Side-chain swaps in a minibinder for corrinoid adenosyltransferase

The target, corrinoid adenosyltransferase from Desulfatibacillum: MSIYTGGGDKGKTSLLSGERVSKADPRVEAYGTLDELTAQLGVCRAQLNQFPACAPFAGMIVNIQRDLFRVGMQLSSSPKYWSKLSAPINSDDIQSLEQAIDALEKAFGLPGFFVSPGRTLAGASLHVARTICRRAERQAWAAAGDVESYALILKYINRLSDLLFSLSWTAEIRILLTEELSHGNHDAHL

The starting binder, 65 residues long: DKEFEEIIKMLESDDEKEVRKGIIRAIFYIRSDDEEIDEDDIKKAKEIIKEVLSKEDFTYLLYVV

Co-folded model of the target and the binder:
Amino acid sequence: MSIYTGGGDKGKTSLLSGERVSKADPRVEAYGTLDELTAQLGVCRAQLNQFPACAPFAGMIVNIQRDLFRVGMQLSSSPKYWSKLSAPINSDDIQSLEQAIDALEKAFGLPGFFVSPGRTLAGASLHVARTICRRAERQAWAAAGDVESYALILKYINRLSDLLFSLSWTAEIRILLTEELSHGNHDAHL
Amino acid sequence: DKEFEEIIKMLESDDEKEVRKGIIRAIFYIRSDDEEIDEDDIKKAKEIIKEVLSKEDFTYLLYVV
Repeated sequence: MSIYTGGGDKGKTSLLSGERVSKADPRVEAYGTLDELTAQLGVCRAQLNQFPACAPFAGMIVNIQRDLFRVGMQLSSSPKYWSKLSAPINSDDIQSLEQAIDALEKAFGLPGFFVSPGRTLAGASLHVARTICRRAERQAWAAAGDVESYALILKYINRLSDLLFSLSWTAEIRILLTEELSHGNHDAHL
Repeated sequence: DKEFEEIIKMLESDDEKEVRKGIIRAIFYIRSDDEEIDEDDIKKAKEIIKEVLSKEDFTYLLYVV
């Protein structure tokens, strides 16, 4: 089986329902941006795994990537079919994001000042993921025909951008501390 | 250096939240592009951070979510 089929060459694509729509359809835009976000989170995960102090954050990202697949399944279908999906987003998924934010804030809180990205590669990559997430949220709002049906997935995406901010802040601080406290000891195996 | 002295006071505080803020201010101070920062002050800040992070109450900052 080839990776290409030619079915998209006329500017159309299929939703999960089988409905053929324009590749510019707002649901296609939102789904595509969630795919982009998932890929960017893969970059973040690989970078975080280089630092033992950030390994739990890579685990959080794996769970987020699984959630984003679930959001995509809903965005690429109609709400009346969501009860037939194996795992639509629910309020517990949002509570998990909120619990992660609370845990991160216990360590280093939030900045009381404007923070420019760029002190660490992982921190910068997480900020890129955050901005993609914000774009996905705008596109999901544009795709939402009935806002009440979409409320949970919209809230999930919104809260995810908050988590990515807290994660970039905490991970960057942990990486900087690791680097500076090891540099003063040439033979450090910490 | 006023900023350095403020950072040291925060790191030596009895208030855990102040110590955490002190750690953040210290690492940004150390990583500053400001060439006027005394290298001896940087070394002292690093040593105090190491001492703080060796305490049981603060080891979670590097190792636990």

The site is mostly helical. It includes the target's stretch from Ala103 to Phe108, loop residues Phe113 and Arg119, and a helix bearing Trp169, Arg174, Leu177 and Glu180. The binder meets it with its second and third helices and its C-terminal tail.

Nothing here has been measured: every structure and every effect on binding is a model's prediction. Each mutant is compared with the parent, the best design up to that point, and all swaps are in the binder.

Problem: What does V64G do in the tail?

Solution: Predicted binding is improved, and this mutant becomes the parent. Glycine keeps valine's backbone hydrogen bond to target Arg174, and the binder's Leu62 adds another. A more flexible tail may settle around the arginine more easily.

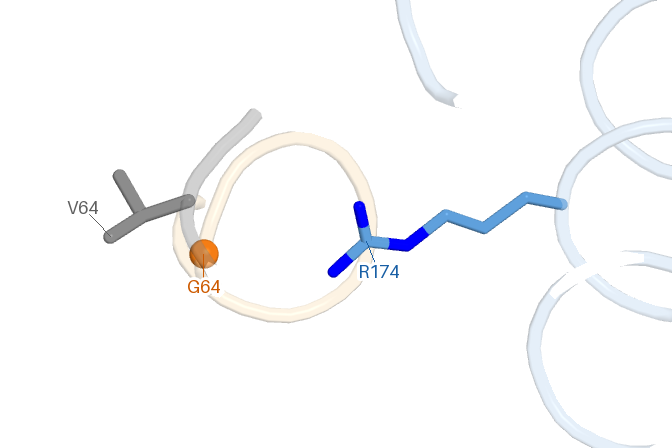
V64G beside target Arg174, with the old side chain in gray, the new in orange and the target's residues in blue. Each close-up shows one of several predicted models, with close polar atoms joined by dashes; some don't hold up in repeat predictions, and the text doesn't count them.

Problem: How do R20Q and I23G fare together in helix 2?

Solution: Predicted binding is greatly reduced. Glutamine still bonds to the backbone of target Ala107, but glycine gives up isoleucine's contacts with target Phe108 and Leu177. Lost packing, a looser helix or the missing charge could each contribute.

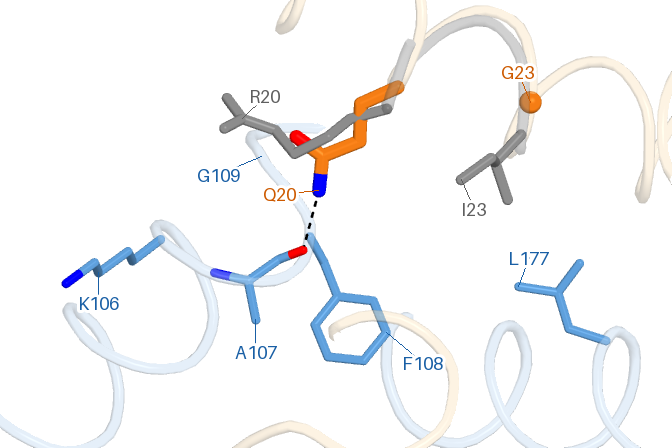
R20Q and I23G with target Ala107, Phe108 and Leu177.

Problem: What about K50E with L53I in helix 3?

Solution: The pair reduces predicted binding. Position 50 still touches target Leu181, while position 53 trades a faint contact there for one with target Leu177. A negative charge near target Glu180 is a plausible cost, though neither swap is tried alone.

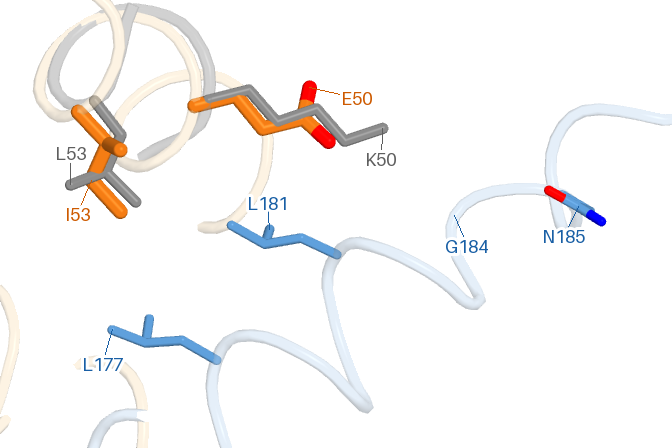
K50E and L53I near target Leu177 and Leu181.

Problem: How does the tail take L61Y?

Solution: Predicted binding is reduced. Like leucine, tyrosine lies against target Ala107 and Phe108 and makes a backbone bond to target Arg174, so the contacts leave the drop unexplained.

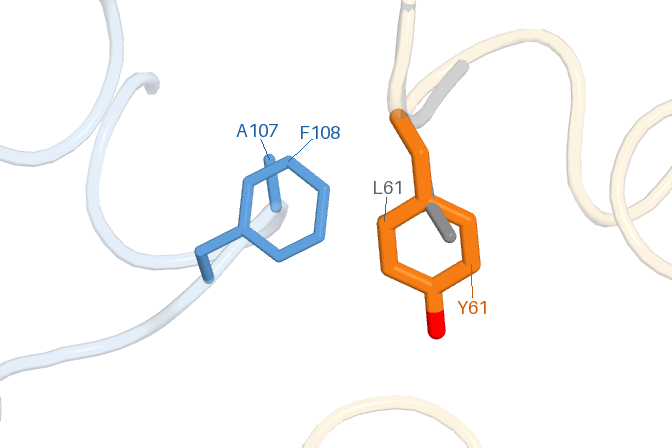
L61Y next to target Ala107 and Phe108.

Problem: What comes of I49M in helix 3 plus V65L at the tail's tip?

Solution: Together they improve predicted binding, and both are carried forward. Position 49 stays on target Leu181, and the binder's Leu53 picks up target Leu177. Valine at 65 touches target Pro56 and Met60, whereas leucine reaches target Phe57, Met60, Ala103 and Leu104. The longer side chain may fill that hydrophobic patch better, though methionine could share the credit.

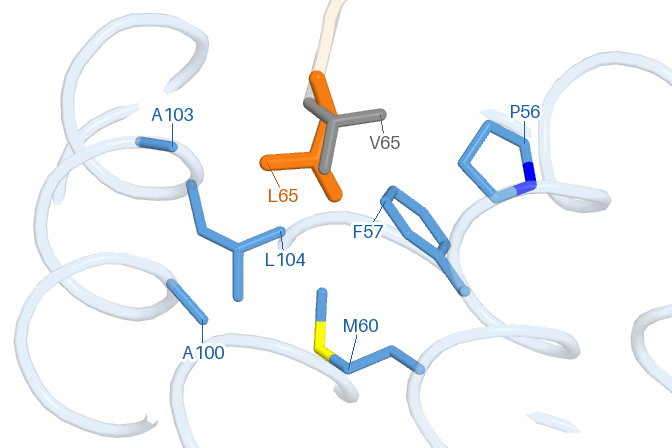
V65L among target Pro56, Phe57, Met60, Ala103 and Leu104.

Problem: What happens when Y63E puts a charge in the tail?

Solution: Predicted binding is essentially unchanged, and the parent stays. Tyrosine's contact with target Ala53 gives way to a backbone bond to target Arg174, suggesting that the ring is dispensable.

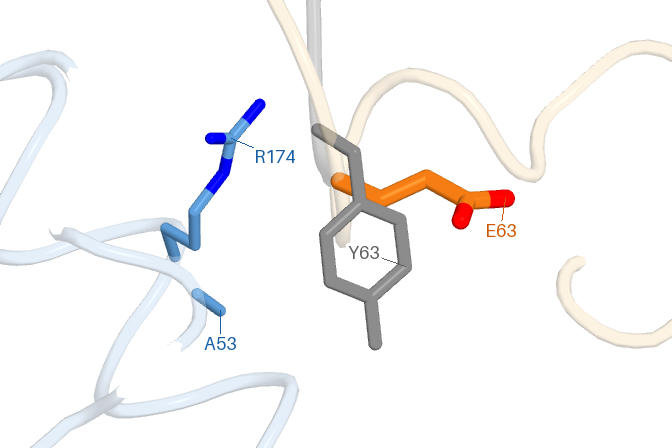
Y63E with target Ala53 and Arg174.

Problem: What do I23L and M49I do as a pair?

Solution: They reduce predicted binding. Position 23 loses target Phe108, position 49 loses target Leu181, and both new side chains only graze target Leu177. Shape seems to matter even among hydrophobic residues.

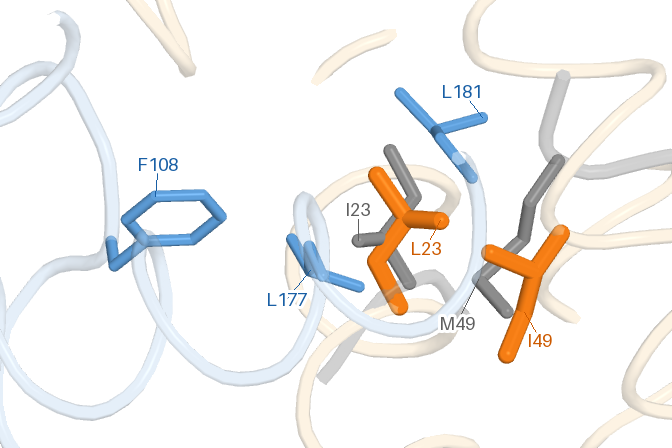
I23L and M49I near target Phe108, Leu177 and Leu181.

Problem: How does R31K in helix 2 combine with L61W?

Solution: Predicted binding is about level, so neither swap is kept. Lysine retains arginine's salt bridge to target Glu180 but loses the one to target Glu179 and a backbone bond to target Arg119. Tryptophan keeps leucine's contacts, adding target Leu177 and a bond to the backbone of target Ala107. Gains and losses may cancel.

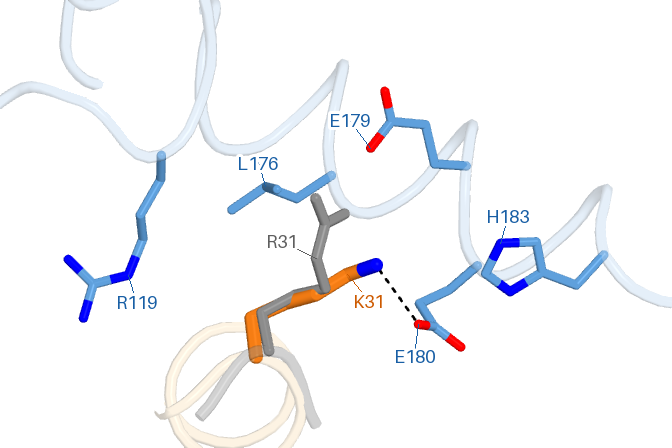
R31K with target Arg119, Leu176, Glu179 and Glu180.

Problem: What is the effect of I24L in helix 2?

Solution: It leaves predicted binding much the same, and the parent stands. Both isomers nestle against target Phe108, Trp169 and Ile173, a nonpolar surface that apparently accepts either shape.

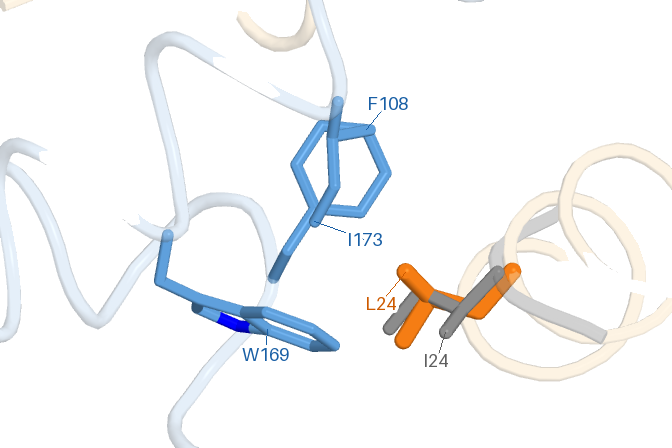
I24L against target Phe108, Trp169 and Ile173.

Problem: How does the tail respond to L62N with Y63F?

Solution: Predicted binding is sharply reduced. Leucine at 62 touches target Leu177 and bonds through its backbone to target Arg174, but asparagine holds neither. Position 63 moves from target Ala53 to Phe108, and the binder's Gly64 also lets go of target Arg174. Losing a hydrophobic anchor may dislodge the tail, though the two swaps cannot be separated.

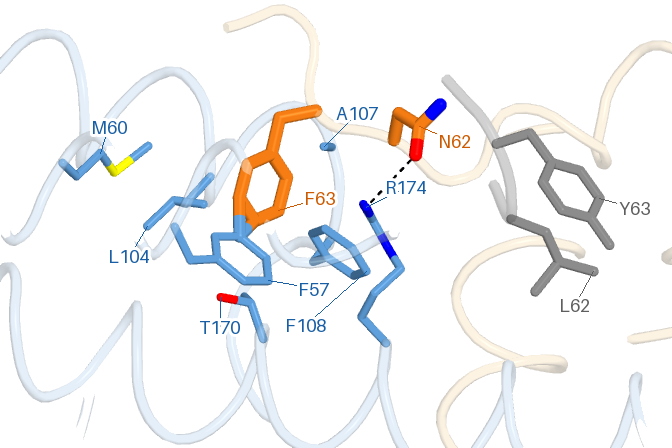
L62N and Y63F near target Phe108 and Arg174, with the old binder laid onto the new pose.

Problem: What does R20L do?

Solution: This single swap greatly reduces predicted binding. Arginine donates a hydrogen bond to the backbone of target Lys106, near the end of a helix, where exposed carbonyls welcome a positive charge. Leucine's side chain can offer neither bond nor charge, and merely brushes target Ala107.

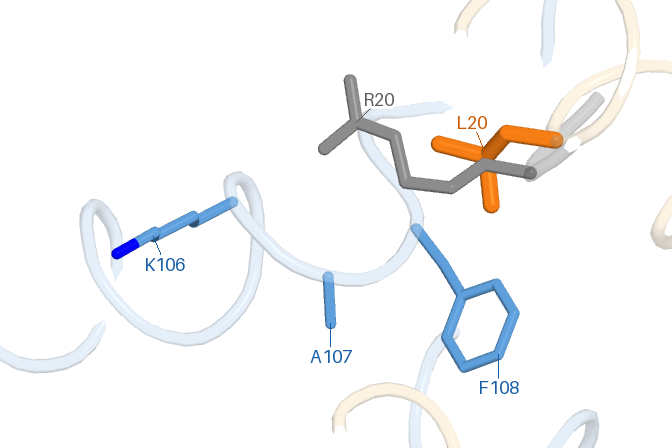
R20L beside target Lys106, Ala107 and Phe108.

Problem: And R20Y with I30N, both in helix 2?

Solution: Again predicted binding is reduced by a wide margin. Neither new residue keeps a lasting hold, so the bond to target Lys106 and isoleucine's contact with target Glu180 disappear. The binder's Ile23 and Ile24 also lose target Phe108, hinting that the helix shifts.

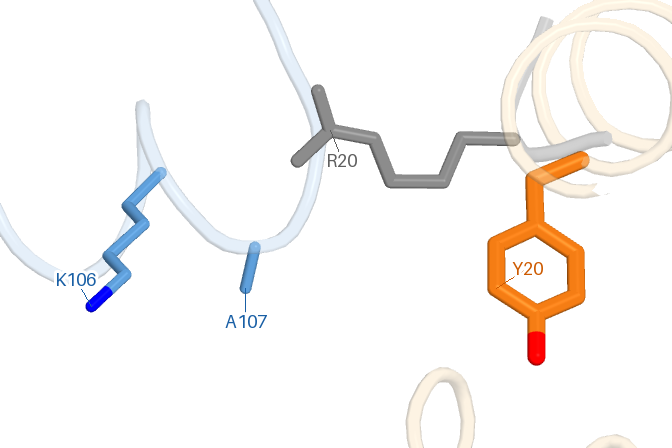
R20Y beside target Lys106 and Ala107.

Problem: What follows from K46H in helix 3?

Solution: Predicted binding is reduced. Lysine lies along target Glu180 and Leu181 and forms a salt bridge with the glutamate. Histidine, shorter and mostly neutral, manages only a hydrogen bond to it, probably a weaker substitute.

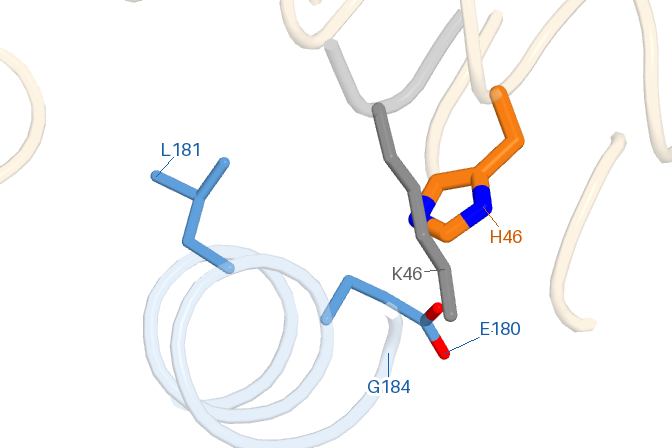
K46H near target Glu180 and Leu181.

Problem: How do F28L in helix 2 and K50R in helix 3 work out?

Solution: Predicted binding is improved, making this mutant the new parent. Phenylalanine at 28 rests on target Trp169, Ile173 and Leu176. Leucine keeps Ile173 and engages the target's loop at Phe114 and Arg119, with a backbone bond to the latter. Arginine at 50 keeps target Leu181 and adds a salt bridge to target Glu180 and a bond to its backbone, while the binder's Arg31 loses that glutamate. Either swap could drive the gain.

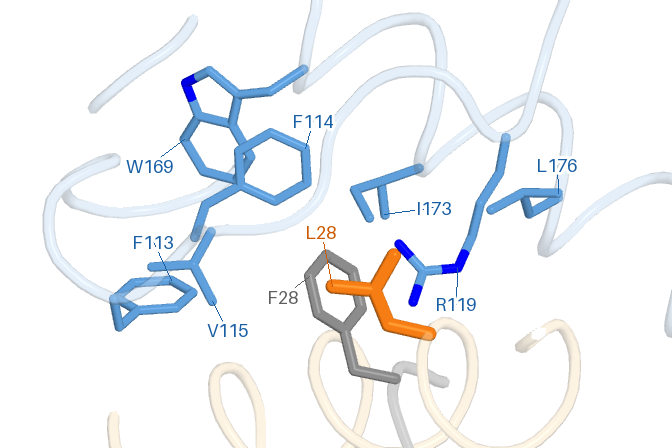
F28L among target Phe114, Arg119, Trp169, Ile173 and Leu176.

Problem: What happens with R31I and L61I?

Solution: Predicted binding is severely reduced, and the model cannot place the binder reliably, so new contacts cannot be read. In the parent, Arg31 pairs with target Glu179, and Leu61 touches target Phe108 and Leu177. Isoleucine cannot make that salt bridge, but either swap may be responsible.

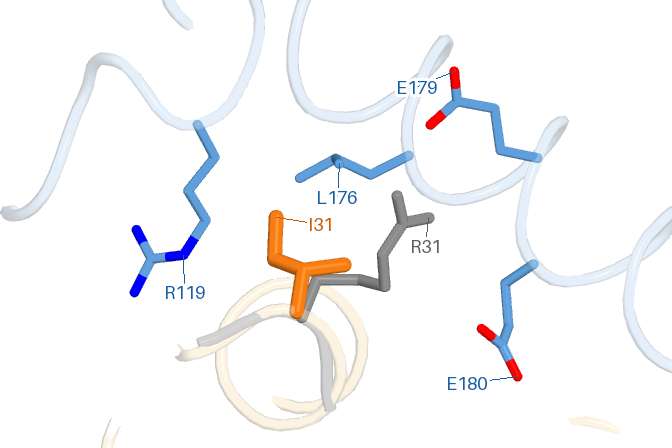
R31I near target Leu176, Glu179 and Glu180, with the mutant laid onto the parent's pose.

Problem: How about L53M with Y63L?

Solution: This combination reduces predicted binding. Methionine stays on target Leu181, as leucine does. Position 63 loses the backbone bond to target Arg174 that tyrosine makes in this parent, and the binder's Arg20 loses target Ala107. Those losses may explain the drop.

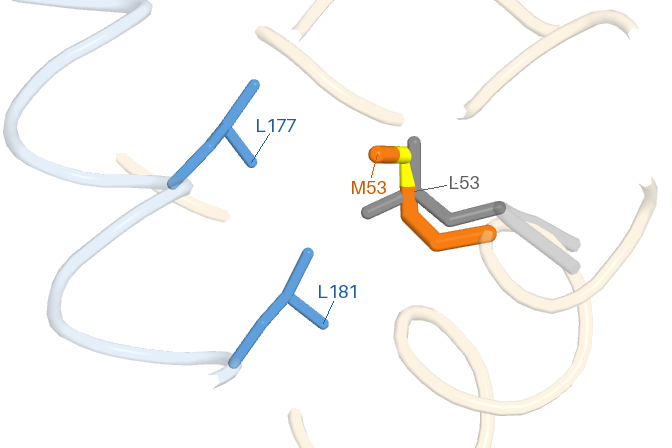
L53M beside target Leu177 and Leu181.

Problem: What does R20L do in the current parent?

Solution: Here too, predicted binding is greatly reduced. Leucine keeps arginine's contact with target Phe108 but forfeits its bonds to the backbone of target Lys106 and Ala107. Hydrophobic contact alone seems insufficient here.

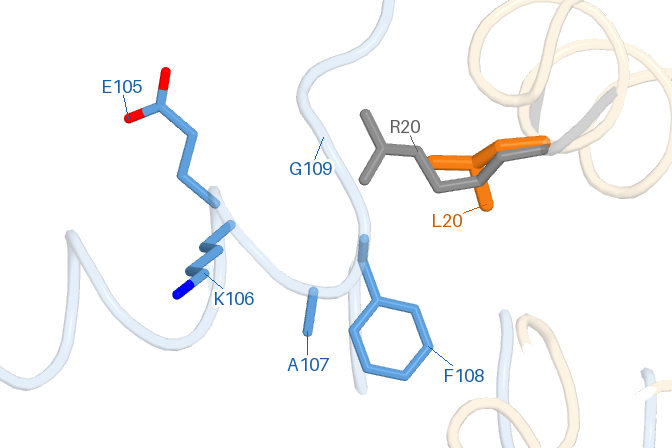
R20L with target Lys106, Ala107 and Phe108.

The best design carries F28L, I49M, K50R, V64G and V65L. Its predicted binding is greatly improved over the start, and its interface is modelled with confidence.

Its sequence: DKEFEEIIKMLESDDEKEVRKGIIRAILYIRSDDEEIDEDDIKKAKEIMREVLSKEDFTYLLYGL

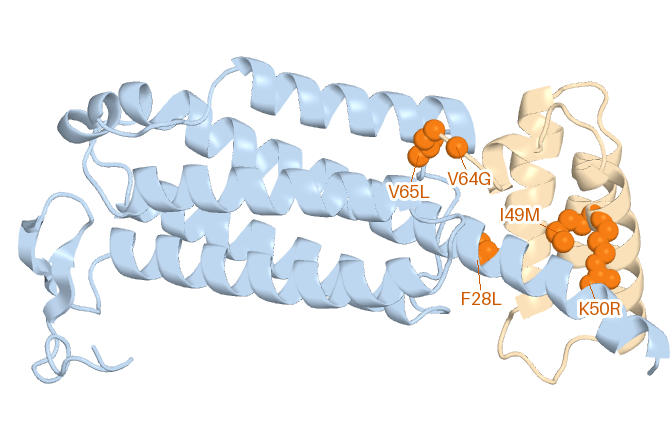
The whole final complex, with the target in pale blue, the binder in pale orange and the side chains that differ from the start as orange spheres.

The predictions favor a hydrophobic center flanked by positive charges. Binder positions 23, 24, 27 and 28 cover target Trp169, Ile173, Leu176, Leu177 and the nearby loop with aliphatic side chains, and 24 takes isoleucine or leucine. Met49 and Leu53 continue the packing onto target Leu177 and Leu181. At one edge, the binder's Arg20 bonds to the backbone of target Lys106 and Ala107. At the other, its Arg31, Lys46 and Arg50 meet target Glu179 and Glu180.

In the tail, the model prefers a backbone that can gather around target Arg174, with glycine at 64 and leucines at 61, 62 and 65 reaching nonpolar surface.

The predictions argue most strongly against replacing the binder's Arg20, and also against histidine at 46 and tyrosine at 61. Glycine or leucine at 23, isoleucine at 31, glutamate at 50 and asparagine at 62 deserve caution too, though each appears only alongside another swap.